Engineer: The target is a bacterial cytotoxin with this sequence: MPQKFRLLTTGRFERQAIKLPAAIYQQLTRRLQLLETNPRHPSLQTHEVKHAAGDYAGKIFEAYINKQYRFTWEYGPGSGEITLRNTDNHDDCLKKP

The starting design is a minibinder of 87 residues: DAKKSFEKLKKFIKKVLKGDLTFDSMYEVFREAADFFEKYFGEDPYSSLGSLQFYFLTNFDSFSKEEKRKFLEKYLKKVVKKYEELQ

Folding the sequences together gives this model.
């Protein structure tokens, strides 16, 4: 049985997610299912956000929803947990990871 | 006028409760409620309602229609309670 991360959300992430087009939000939910089972799944194209530090003494990562939309996340605060940070179109997501 | 707009919001949610409870229709409920509270009360659209909708939408396909209906009924009660608290 695959071990899953517990996905935790934030006010900022949910505020940004509800502003997405409905079809993009639905794609996001499928990407989050991949994230919780394998953060390194190739479809996510996970990569470190340079020059940014998370709230739990670690790195911030960016992953793809599709070509035009992204989300950011970090490990923690607890073991086996992932915190969702931001989501937006490609140009804006990294302005405030 | 917040009261008139809130009655429209409630009517919309009740209409969705009677329908097919599709992802799009329920997403639109959450978006309309968030917009309402932000517009009339300056409320952060995330507020106490956000965590509930996030869990539900993330797991949408794993819920039966009856589970979706019960969720939306619970959501409507929270929306009404939140409006009454902000009056």
């Amino acid at each position: 049985m695959p071990q899953k991360f517990r996905l935790l959300t934030t006010g900022r992430f949910e505020r940004q997610a509800i502003k997405l087009p409905a079809a993009i939000y639905q794609q996001l939910t499928r990407r989050l299912q991949l994230l919780e089972t394998n953060p390194r799944h190739p479809s996510l194209q996970t990569h470190e956000v340079k020059h940014a530090a998370g709230d739990y003494a670690g790195k911030i990562f960016e992953a793809y929803i599709n070509k035009q939309y992204r989300f950011t996340w970090e490990y923690g605060p607890g073991s086996g947990e992932i915190t969702l940070r931001n989501t937006d179109n490609h140009d804006d997501c990294l302005k405030k990871p | 006028d917040a009261k008139k707009s809130f009655e429209k919001l409630k009517k919309f949610i009740k209409k969705v409760l009677k329908g097919d409870l599709t992802f799009d229709s329920m997403y639109e409920v959450f978006r309309e409620a968030a917009d309402f509270f932000e517009k009339y009360f300056g409320e952060d659209p995330y507020s106490s309602l956000g965590s509930l909708q996030f869990y539900f939408l993330t797991n949408f396909d794993s819920f039966s229609k009856e589970e979706k209906r019960k969720f939306l009924e619970k959501y409507l009660k929270k929306v009404v309670k939140k409006y009454e608290e902000l009056q």

What does the site look like?

Analyst: It is mostly a helical stretch of the target from F13 to E36, with L7 and L84 on strands and T9 in a loop. Hydrophobic residues such as I18, Y25 and L32 mix with charged ones such as E14, R15 and R30. All structures and binding outcomes here are computed, not measured. Each variant is compared with the template, the best design so far. Initially that is the starting design, which has no reliable placement on the target.

Engineer: Are the binder edits Y27A, F30Y and F54Y together expected to increase affinity?

Analyst: No, a decrease is expected. Positions 27 and 30, in the binder's helix 2, lose a ring and gain a hydroxyl respectively, and 54, in helix 3, also gains a hydroxyl. Neither design docks convincingly, so contacts cannot explain the result.

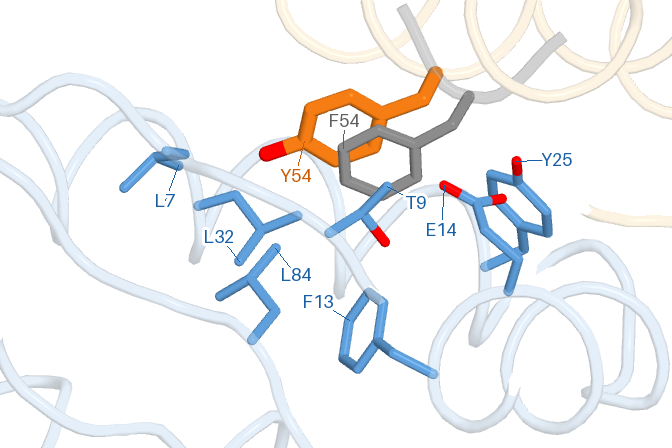
F54Y near target F13, Y25 and L32, with the old side chain gray, the new one orange and target residues blue. Here and below, any dashes link polar atoms that lie close in one sampled model; a bond that most other predictions lack is treated as absent in the text.

Engineer: Say what F30N, Q53N and F54L do to the interaction.

Analyst: They are predicted to loosen it. Aromatic rings go and an amide side chain shortens, but the placement stays uncertain and no single edit can be blamed.

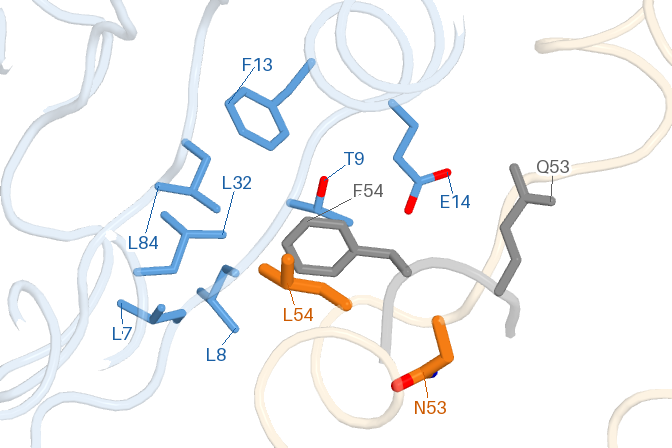
F54L and Q53N near target F13, E14 and L32.

Engineer: After F23K, R31H and Q53N, does the binder attach better?

Analyst: No, it is modelled to attach less well. Helix 2 trades a ring for a charge at 23 and a long cation for a ring at 31, again with no dependable contacts to interpret.

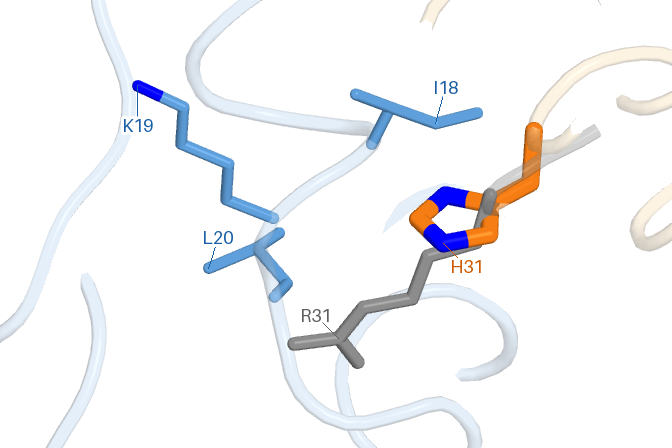
R31H near target I18, K19 and L20.

Engineer: Describe the predicted binding consequence of D24L.

Analyst: None. Replacing this helix 2 acid with a hydrophobe leaves the binding mode unresolved.

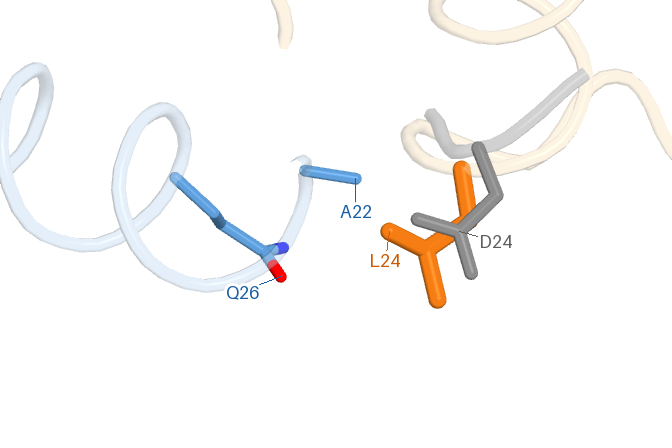
D24L near target A22 and Q26.

Engineer: Is F23L expected to increase affinity?

Analyst: No, a decrease is expected. Leucine keeps the position hydrophobic, so the ring itself may matter, though no reliable contacts show why.

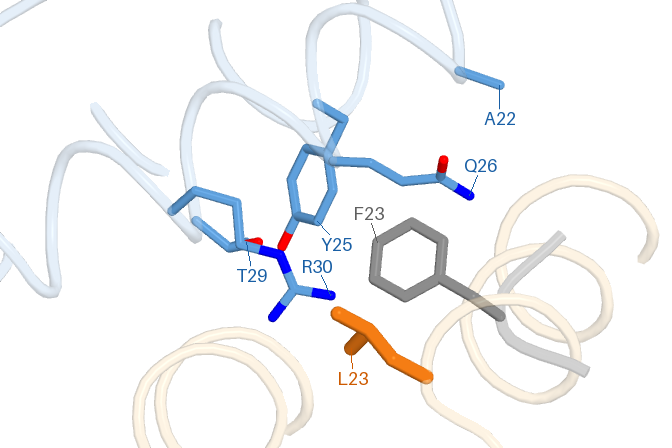
F23L near target A22, Y25 and Q26.

Engineer: What does R31F do to the interaction?

Analyst: It loosens it in the prediction. Phenylalanine lacks arginine's charge and hydrogen-bond donors, but without a settled complex that explanation is a guess. The starting design remains the template.

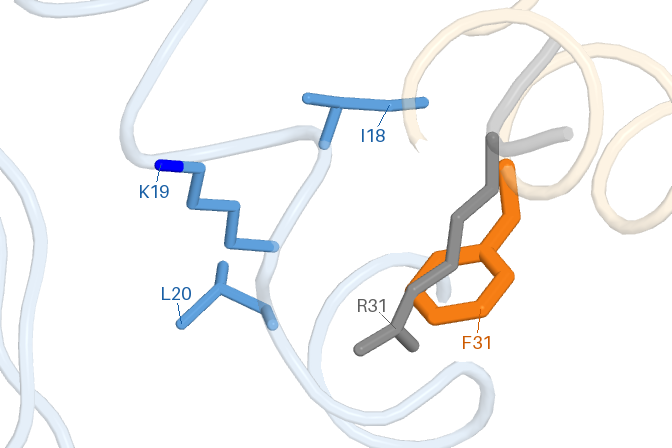
R31F near target I18, K19 and L20.

Engineer: Does the binder attach better after T58Y?

Analyst: Yes, it is predicted to attach better, and a well-defined complex emerges. Y58, in helix 3, lies against target T29, L32 and Q33 and hydrogen bonds to E36 and the backbone of L32 and Q33. Tyrosine probably anchors the binder by offering a broad ring and a hydroxyl far beyond threonine's reach. This variant becomes the template.

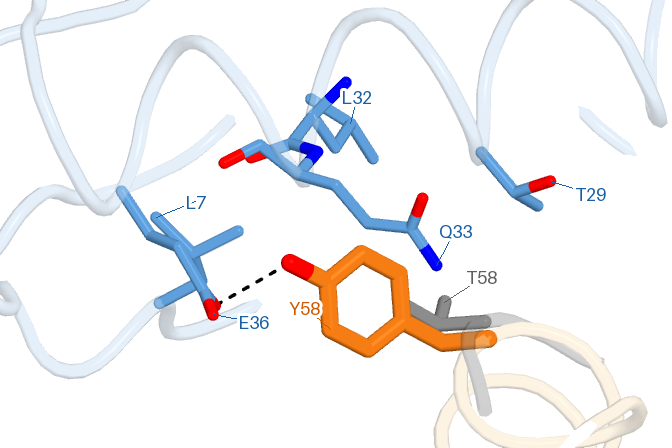
T58Y near target T29, L32, Q33 and E36.

Engineer: What is predicted for F23E, D44E and F54I?

Analyst: Decline, and a large one. In the template, F23 rests on target Y25 and Q26, D44 forms a salt bridge with R15, and F54 nestles among T9, F13, L32 and L84. The variant has no trustworthy placement at all. Losing the rings is a plausible cause, but the edits are not separated.

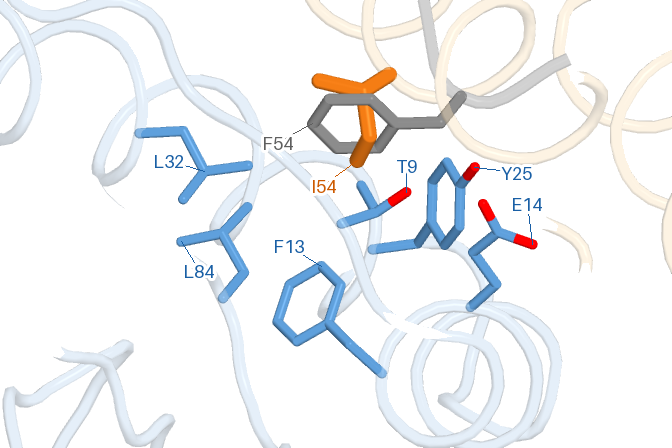
F54I near target T9, F13, L32 and L84.

Engineer: Is Q53T expected to raise affinity?

Analyst: No, no real change is expected. In this template Q53 only grazes target E14, and threonine makes no lasting contact, so there seems little to lose. Q53 stays.

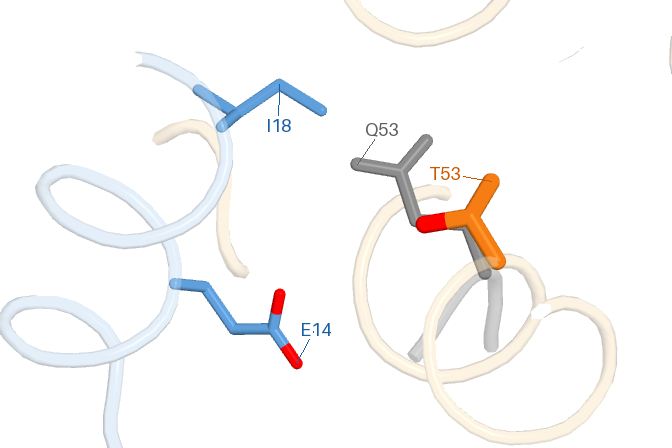
Q53T near target E14 and I18.

Engineer: Say what Y27H does to the interaction.

Analyst: It is predicted to tighten it greatly. Both rings sit against target I18, A22 and Y25. Tyrosine hydrogen bonds to the backbone of A17, I18 and L20, whereas histidine keeps only the L20 bond. Elsewhere, binder E43 gains packing and a salt bridge with R15, and the backbone of S51 bonds to E14, while Y46 leaves T10, G11 and E14. The smaller ring may let the whole binder seat better, despite fewer local hydrogen bonds. H27 joins Y58 in the template.

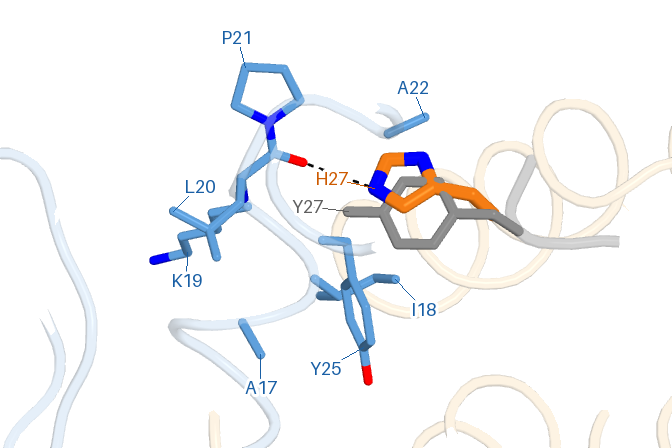
Y27H near target I18, L20, A22 and Y25.

Engineer: With F54L alone, does the binder attach better?

Analyst: No, it is modelled to attach less well. Leucine contacts target E14 and Y25 instead of the largely hydrophobic patch of T9, F13, L32 and L84. The E43 and S51 contacts also disappear. Phenylalanine's size and flat shape appear necessary to fill that patch.

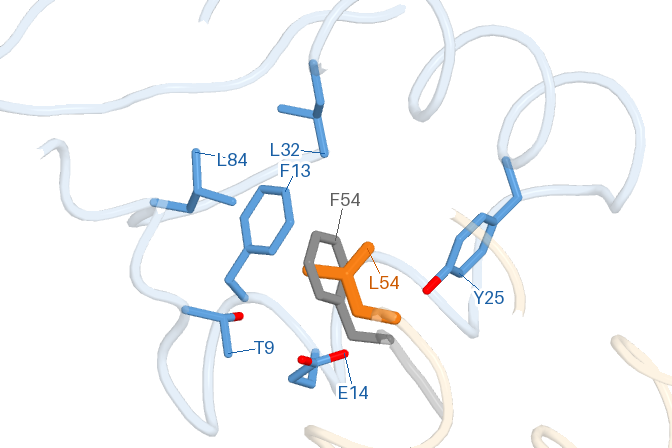
F54L near target F13, E14, Y25 and L32.

Engineer: Give a verdict on the predicted consequence of S25A, A34F and S51Y.

Analyst: Improvement. In helix 2, A34 only brushes target I18, whereas F34 spreads over R15, I18 and K19, whose long side chains offer nonpolar surface. Binder position 25 makes no persistent contact either way, and 51 keeps its backbone bond to E14. F34 is the likeliest contributor, though it is not isolated. All three edits enter the template.

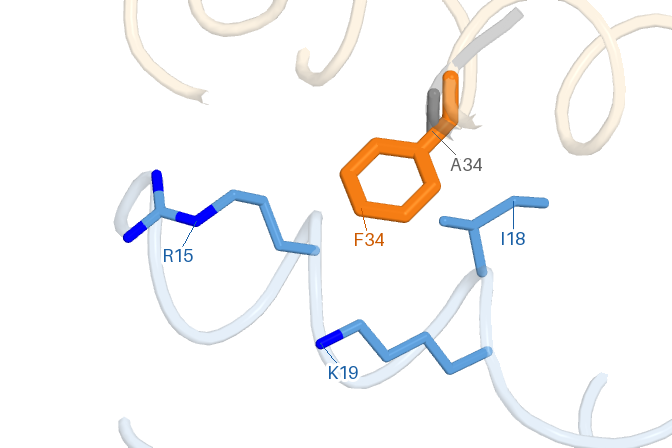
A34F near target R15, I18 and K19.

Engineer: Is F23L expected to increase affinity in this template?

Analyst: No, a large decrease is expected. Leucine keeps the contact with target Q26 but loses Y25. Binder Q53, which in this template packs against I18 and hydrogen bonds to Y25 and the E14 backbone, loses those interactions. A new bond from D24 to Q26 does not compensate. The F23 ring may steady the arrangement around Y25, consistent with the earlier decline for this edit.

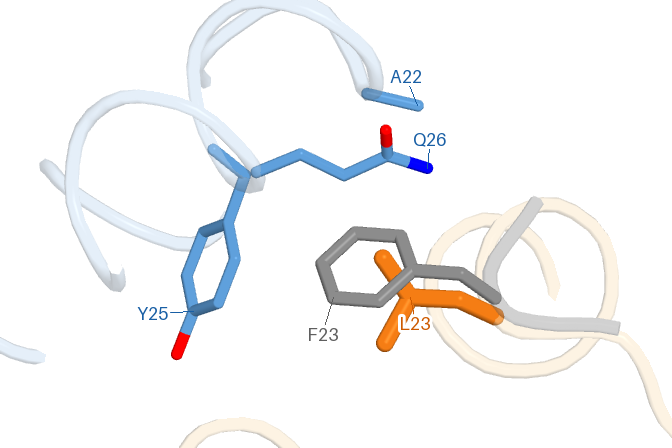
F23L near target A22, Y25 and Q26.

Engineer: What does S47N do to the interaction?

Analyst: Nothing notable; the predicted interaction holds. Serine in helix 3 hardly reaches target E14, while asparagine hydrogen bonds to R15. Such a bond may merely replace one with water. S47 stays.

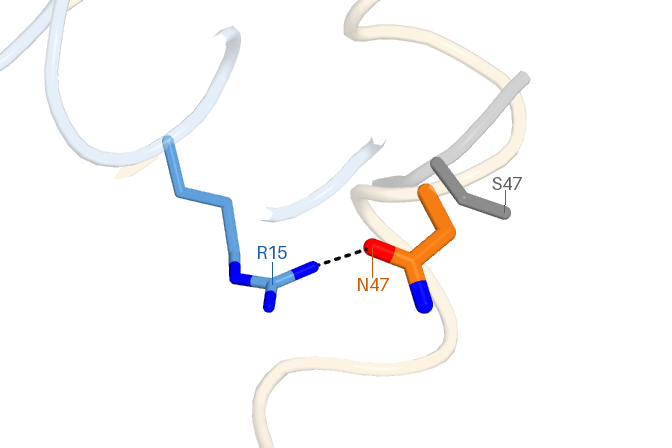
S47N near target R15.

Engineer: After L57Q, does the binder attach better?

Analyst: No, it is predicted to attach far less well. Glutamine keeps leucine's contact with target Y25 and adds a hydrogen bond to it. H27 also gains a bond to the I18 backbone, but Q53 loses its bond to the E14 backbone. The cost probably comes from burying a polar amide where a hydrophobe fits, which a contact tally would miss.

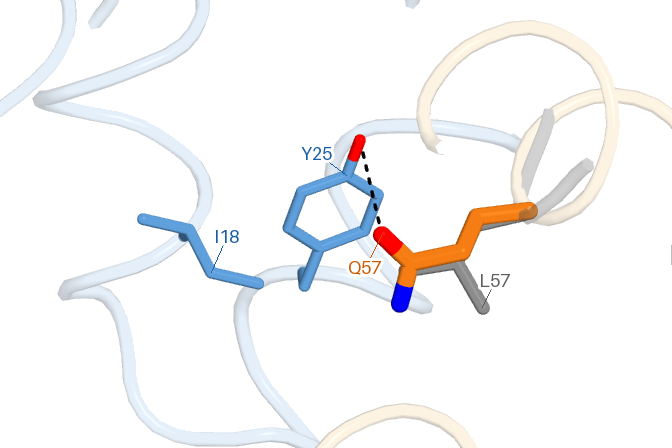
L57Q near target I18 and Y25.

Engineer: Describe the predicted consequence of R31K, F34L and E43I.

Analyst: Decline. R31 lies along target I18 and hydrogen bonds to the K19 backbone, whereas lysine only skims I18. L34 keeps I18 but loses R15 and K19, and I43 gives up the packing and salt bridge with R15. H27 gains a bond to the I18 backbone, apparently too little to offset these losses, whose individual costs are unknown.

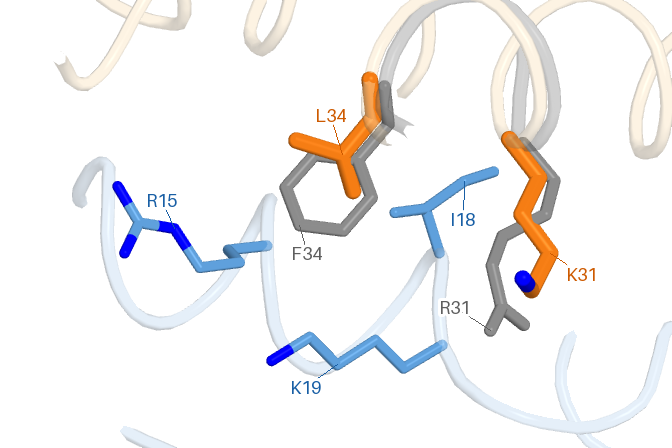
F34L and R31K near target R15, I18 and K19.

Engineer: Which design is best overall?

Analyst: The template carrying S25A, Y27H, A34F, S51Y and T58Y, which has a confidently modelled interface and is predicted to bind far better than the start: DAKKSFEKLKKFIKKVLKGDLTFDAMHEVFREAFDFFEKYFGEDPYSSLGYLQFYFLYNFDSFSKEEKRKFLEKYLKKVVKKYEELQ

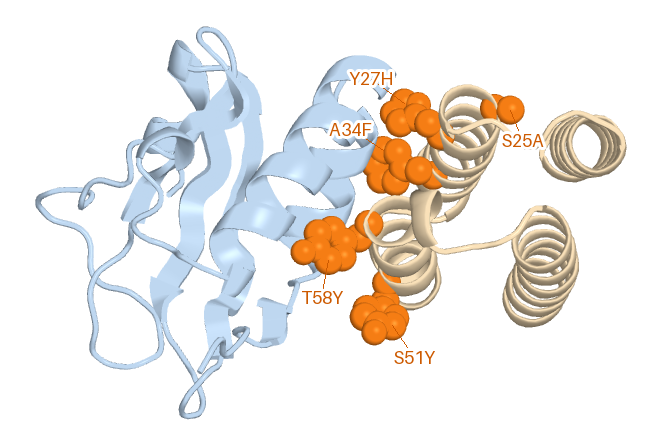
The final complex, with the target pale blue, the binder pale orange and side chains that differ from the start as orange spheres.

Engineer: What does this target want from a binder?

Analyst: The predictions favor rings on helices 2 and 3, supported by well-placed polar groups. The clearest evidence is for tyrosine at binder position 58, reaching target L32, Q33 and E36; histidine at 27, beside the L20 backbone; phenylalanine at 54, against F13, L32 and L84; and phenylalanine at 23 with leucine at 57, both against Y25.

With less direct support, they favor F30, R31 and F34 around target I18, Q53 linking E14 and Y25, and salt bridges from binder E43 to R15 and D61 to R30. They disfavor leucine in place of the rings at 23 or 54, phenylalanine at 31 and glutamine at 57. An added hydrogen bond does not by itself promise better predicted binding, especially when it costs a hydrophobic side chain.